The target, a histidine kinase from an unclassified Bacteroidota (possibly just one domain of it): MGAGSPAEGDARLRERLSEVYHDLNNSLAVISGNAQLLAELARAEDLGPAFTDPLEDVEAARSDISDALERLDRLRAKTDRQESRPP

The starting design, a minibinder of 66 residues: SSEEQRRRFEEGKEGLREAIRRLREIIEAEPGAAEEAEEIIELLEKAIDLVERLQAVSEVIERLRQ

Structure prediction before any mutation:
């Protein structure tokens, strides 16, 4: 059944997005874990906000990226439902 | 260790750069997702800048601990 060219393109896009999500989350987790260790060291040195603000900014960016990825995934899934209606 | 922290930040940045390359490839293949993918790319570029600021913080802390 080779009639589903859009279905093949969508499956390929979903796979590519899934790979991006996986690798990106792994990279963000590495960054976040290392940033948390750095925060502990900064506190041990009694350092102020100039040293801790970037650590907080990383967590905010991680949250923003996660939210944007979820929106992209939902948009694609919604399009999928409108085109796919198996009897 | 300080060397391992530095390596992990570099690995994280390379991961973010790779994600940007893949998203750009996706935009070229699927232009309908371009607006949303470009938003993510901009956020990733900002995240790379933040990691570079964290690396600078790490270097200062390393010097203070020597």
């Amino acid at each position: 059944m080779g009639a589903g060219s859009p279905a093949e393109g969508d499956a390929r896009l979903r796979e590519r997005l899934s790979e991006v999500y996986h690798d990106l989350n792994n990279s963000l987790a590495v960054i976040s874990g290392n940033a948390q260790l750095l925060a502990e060291l900064a506190r041990a040195e009694d350092l102020g906000p100039a040293f801790t603000d970037p650590l907080e900014d990383v967590e905010a960016a991680r949250s923003d990226i996660s939210d944007a990825l979820e929106r992209l995934d939902r948009l694609r899934a919604k399009t999928d439902r409108q085109e796919s209606r198996p009897p | 260790s300080s060397e391992e922290q530095r390596r992990r930040f570099e690995e994280g940045k390379e991961g973010l750069r790779e994600a940007i390359r893949r998203l750009r490839e996706i935009i070229e293949a699927e232009p309908g997702a371009a607006e949303e993918a470009e938003e993510i790319i901009e956020l990733l570029e900002k995240a790379i800048d933040l990691v570079e600021r964290l690396q600078a913080v790490s270097e200062v802390i390393e010097r203070l601990r020597q």

The site ran along the target's helices, from L13 to T79. It offered a long hydrophobic surface, including V20, L24, I31, L38, F51, I65 and L72, interspersed with polar residues such as D23, N34, E45 and R71. The binder laid two helices against it. All structures and binding effects described here came from computation, and none was measured. Each mutant was compared with the parent sequence, meaning the best design up to that point.

The first mutant was Q5N, and in a word, its predicted binding was worse. In the binder's first helix, Q5 had made a backbone hydrogen bond with target N34 and rested against N34 and L37. Asparagine kept the bond but lost the packing. It has the same amide on a shorter side chain, so reach probably mattered here.

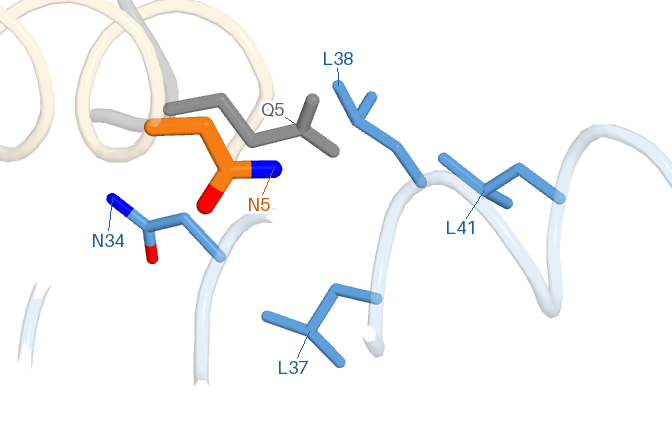
Q5N near target N34, L37, L38 and L41, with the old side chain gray, the new one orange and target residues blue. Throughout, dashed lines are the polar contacts of just the one model drawn; only those that persist from model to model count as bonds in the text.

Against the parent sequence, R65W was predicted to leave a far poorer binder. Near the end of the second helix, R65 had formed a salt bridge with target E45. Tryptophan hydrogen-bonded to E45 and lay against it and L41, while binder I61 lost touch with L41. A rigid, neutral ring apparently suited this acidic spot less well than a flexible cation.

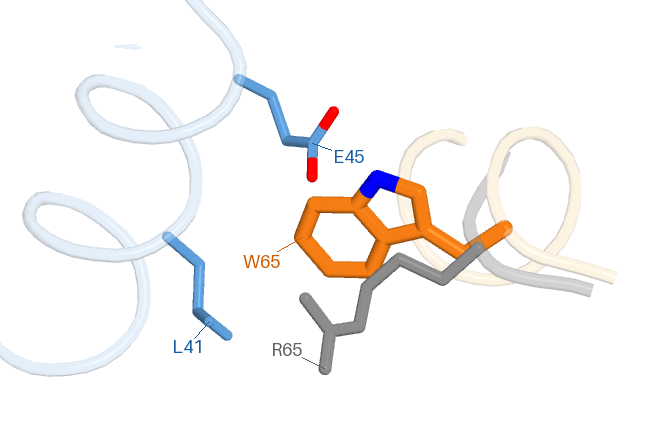
R65W beside target L41 and E45.

The A47K variant engaged the target far less strongly, according to the model. A47, midway along the second helix, had only grazed target I65, and with lysine there the binder could not be placed reliably. One possibility is that a long, charged side chain had no room between the helices.

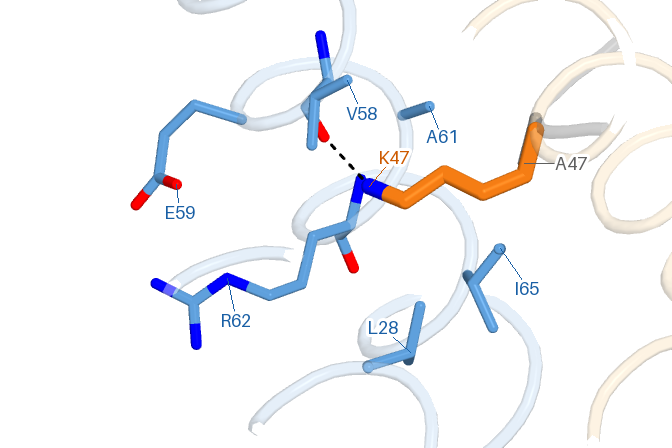
A47K among target L28, V58, A61 and I65.

Once L43I was introduced, the predicted interaction weakened. Binder L43 had lain against target D64 and I65, whereas isoleucine met D64 and A68. Nearby contacts rearranged, with binder I40 leaving target L69 and reaching R71. Isoleucine branches at the β-carbon, next to the backbone, and that shape may have fitted less well.

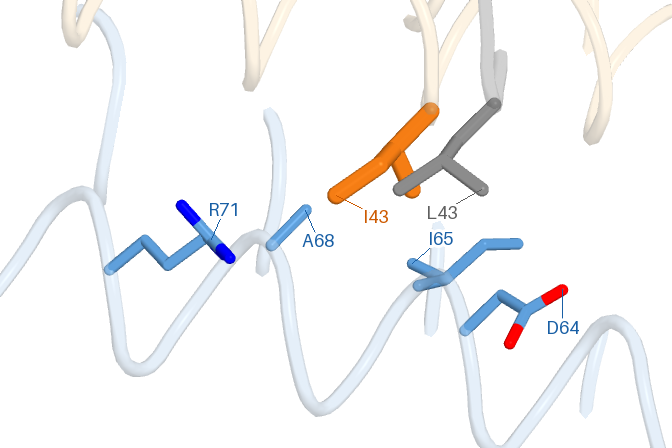
L43I with target D64, I65, A68 and R71.

Carrying L54F, the design was expected to be a much weaker binder. Binder L54 had nestled among target L38, P54, L55 and V58, but the mutant yielded no trustworthy arrangement of the complex. The hollow was plausibly too tight for an aromatic ring.

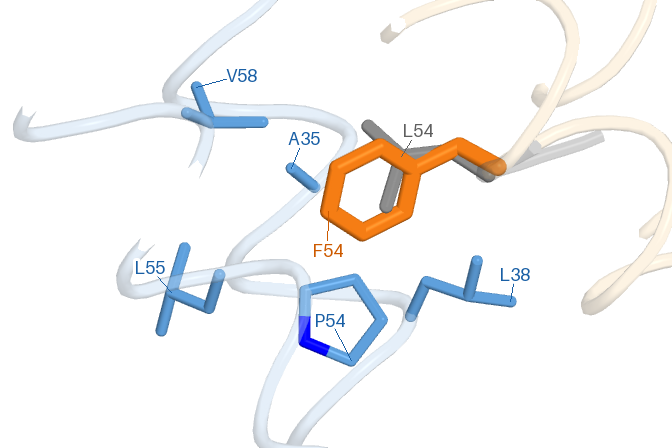
L54F surrounded by target A35, L38, P54, L55 and V58.

For L44V, the computed consequence for complex formation was a gain. Valine kept the leucine's contacts with target L24 and I65. Elsewhere, binder L16 reached target S27, binder A19 reached L24, and binder R65 lay closer along E45. The smaller side chain may have let the helices settle more snugly, and V44 joined the parent sequence.

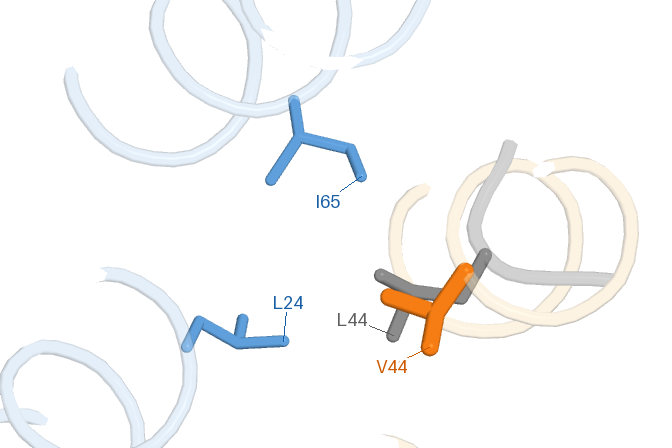
L44V against target L24 and I65.

The prediction for L43V could be summed up as far worse. Valine still touched target D64 and I65, but binder L16 lost target L28 and binder I26 lost L17. Like isoleucine, valine is β-branched, and it is smaller too, which may explain the larger penalty. A substitution that helped at one position had failed at its neighbor.

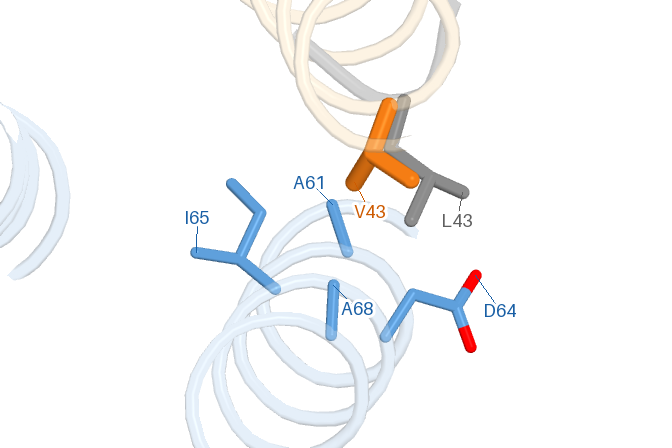
L43V near target A61, D64, I65 and A68.

Relative to the parent sequence, L23K gave a poorer binder in the calculation. In the first helix, L23 had touched target V20. Lysine touched both V20 and L17, but the binder shifted: its Q5 and R8 lost their hold on target N34, and its E30 approached the like-charged target D10. A charge was probably unwelcome on this hydrophobic patch.

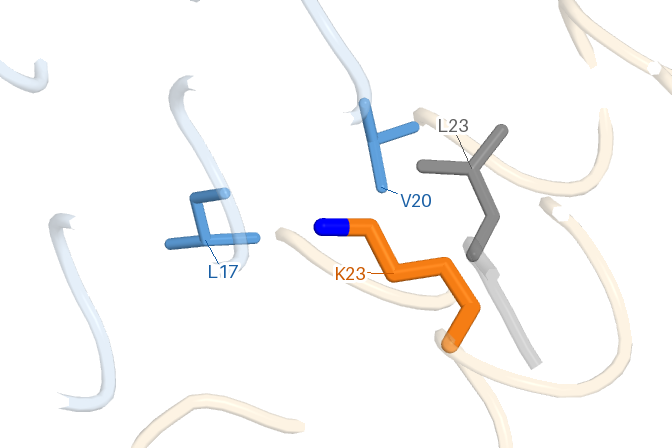
L23K beside target L17 and V20.

The triple mutant L16V, I40V and L43A was modelled as engaging the target much less strongly. Binder L16 had contacted target S27, L28 and I31, while valine merely brushed that region. V40 gave up target L72, and A43 gave up D64. Each substitution removed hydrophobic bulk, so looser packing was a likely cause, though the blame could not be divided.

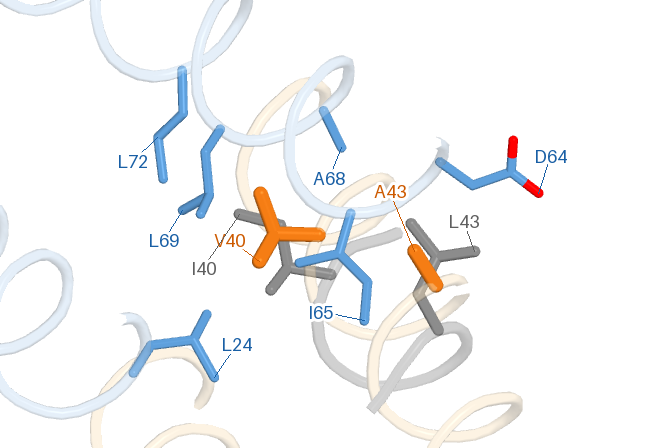
I40V and L43A with target L24, D64, I65, A68, L69 and L72.

With V60S in place, the computed interaction became weaker. Both valine and serine, late in the second helix, touched target F51. A small hydroxyl side chain covers an aromatic ring poorly, so the nature of the contact seemed to matter more than its presence.

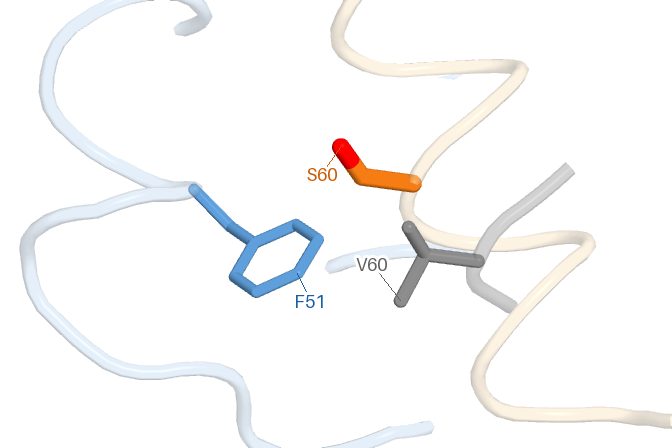
V60S next to target F51.

Bearing R8Q, the design was predicted to be a stronger binder. In the parent sequence, R8 had leaned on target N34. Glutamine hydrogen-bonded to N34 and touched V30, and the pairing of two amides may have been the advantage. Binder F9 also reached target I31 and binder L54 reached A35, although Q5 lost its backbone hydrogen bond and R65 its salt bridge. Q8 was carried forward.

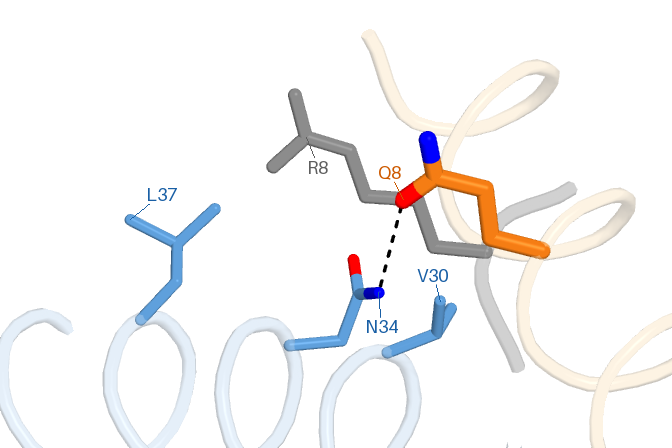
R8Q near target V30, N34 and L37.

Q8L, A47G and L50R together brought a large loss in predicted binding. L8 touched target V30 and N34 but could not supply the hydrogen bond. G47, a residue that tends to destabilize helices, scarcely met the target. R50 hydrogen-bonded to the backbone of target D57 but gave up the leucine's contact with V58. Any of these could have contributed.

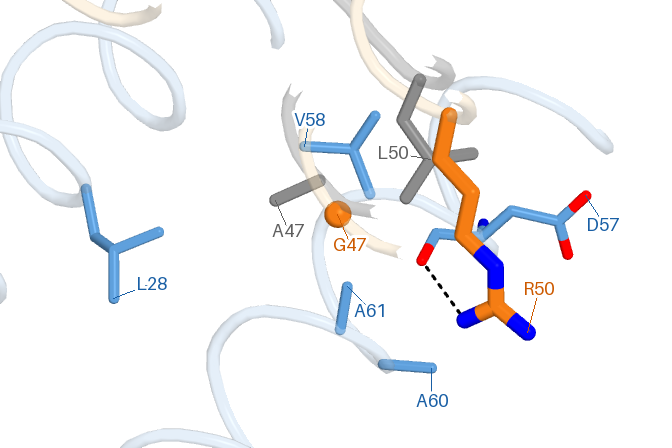
L50R and A47G with target L28, D57, V58 and A61.

For A33F, the one-word verdict of the model was better. At the start of the second helix, alanine had hardly reached target L72 and L75. Phenylalanine lay against both and extended to L13 and R76, apparently filling a vacant, largely hydrophobic space. F33 became part of the parent sequence.

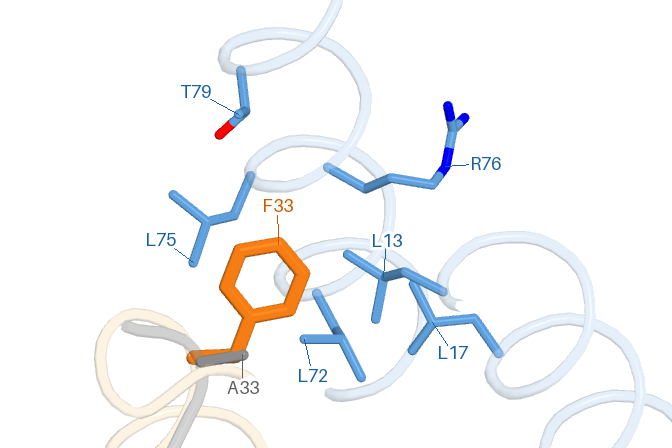
A33F among target L13, L72, L75 and R76.

Set against that parent, I40L, L54I and V57I were together predicted to make a better binder. L40 kept target A68 and L69 and exchanged L72 for L24 and I65. I54 retained only target P54 and L55, while I57 added those same residues to its contact with F51. The hydrophobic packing had been redistributed, and no single substitution could be credited. All three were kept.

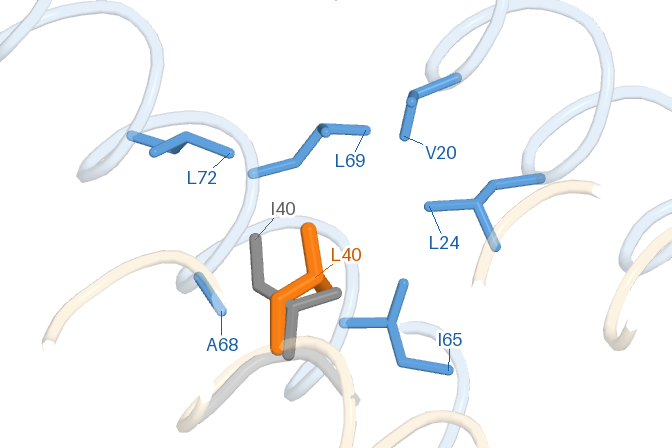
I40L with target V20, L24, I65, A68, L69 and L72.

The E18D variant engaged the target about as strongly as the parent sequence in the model, and was not adopted. Binder E18, in the first helix, sat near the like-charged target D23, and so did aspartate. Shortening the side chain presumably left any repulsion intact.

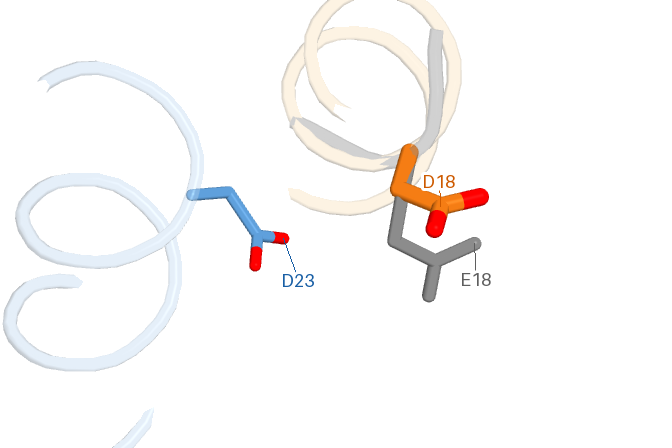
E18D near target D23.

After F9L was introduced, the predicted interaction persisted essentially unaltered. Binder F9 had touched target I31, N34 and L38, whereas leucine touched only N34. The ring's additional contacts seemed to contribute little, but with no gain, the parent sequence kept F9.

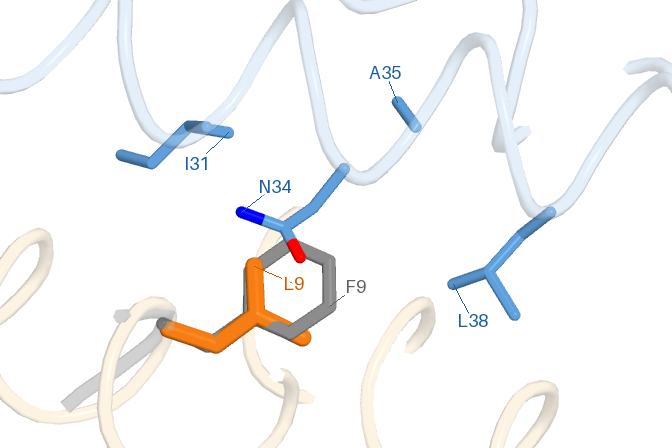
F9L with target I31, N34, A35 and L38.

With L23W, the design was expected to be a weaker binder than the parent sequence. Tryptophan extended beyond target V20 to Y21, L24 and L69, but binder L40 lost L24 and binder L16 lost S27. The ring may have crowded out its neighbors' packing. Leucine had now fared better here than both a charged and a bulky replacement.

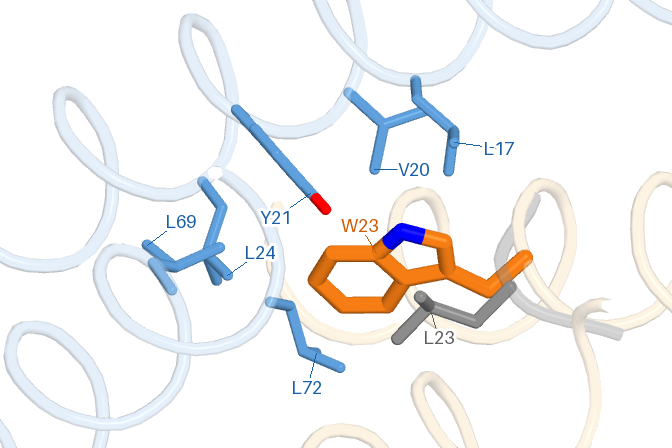
L23W among target V20, Y21, L24 and L69.

Q5F made no real difference to computed complex formation. In this parent, Q5 hydrogen-bonded to target N34, including its backbone, and touched L38. Phenylalanine gave up those bonds and spread across N34, L37, L38 and L41, while binder Q8 also lost its hydrogen bond. Added packing plausibly offset the polar losses, a trade that the shorter asparagine could not make. Q5 stayed.

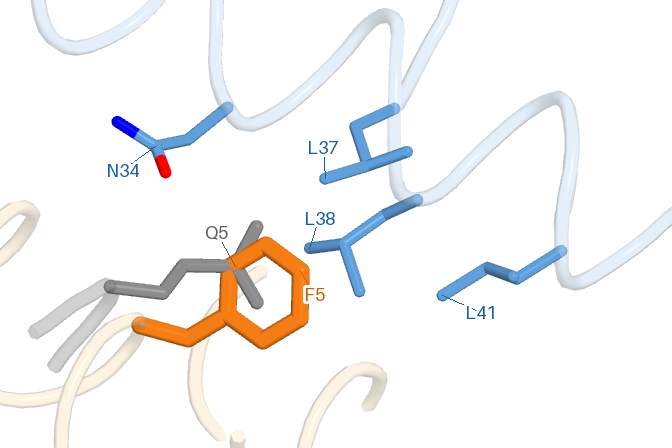
Q5F against target N34, L37, L38 and L41.

The combination of F9L, F33Y and L43K was, in a word, neutral in the prediction. L9 again touched only target N34, and Y33 kept the phenylalanine's contacts. K43 lost target I65 but stayed against D64, where an unbranched, positive side chain might be tolerated. Offsetting effects could not be excluded, and the parent sequence was unchanged.

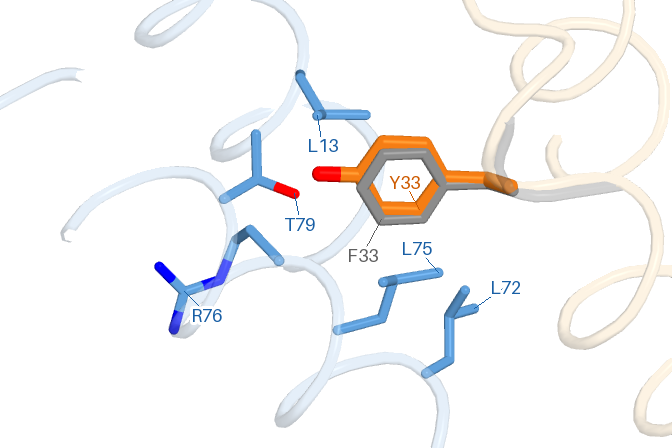
F33Y with target L13, L72, L75, R76 and T79.

The best design overall carried R8Q, A33F, I40L, L44V, L54I and V57I. Its interface was modelled with confidence, and it was predicted to bind far better than the starting design.

Its sequence: SSEEQRRQFEEGKEGLREAIRRLREIIEAEPGFAEEAEELIELVEKAIDLVERIQAISEVIERLRQ

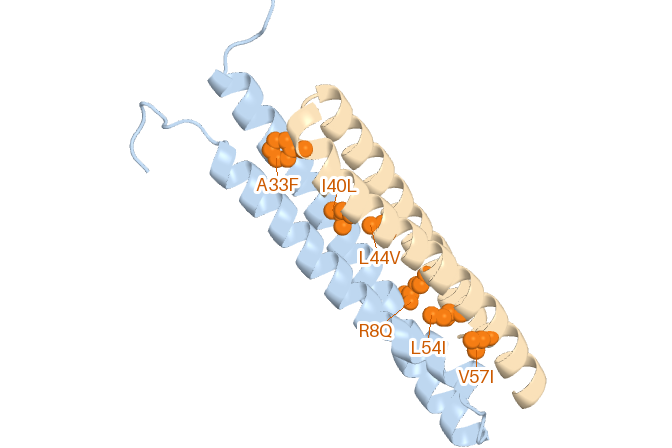
The final complex, with the target pale blue, the binder pale orange and side chains that differ from the start as orange spheres.

For this target, the predictions favored a long hydrophobic interface with carefully sized side chains. On the binder, that meant an aromatic ring at 33 against target L13, L72 and L75, valine at 44 against L24 and I65, and leucine at 23 and 43. L40, I54 and I57 were favored as a set, and valine was preferred to serine at 60, against target F51. Leucines at 16 and 50 also belonged to the interface, though they were changed only in combinations.

Among the binder's polar positions, the predictions favored glutamine at 8 facing target N34, glutamine or phenylalanine at 5, and arginine at 65 facing target E45. They argued against lysine at 23 or 47, large rings at 23, 54 or 65, β-branched residues at 43, asparagine at 5, and shrinking several core side chains at once. Additional contacts were not enough to improve predicted binding, and seemed to help most where they filled free space without displacing neighbors.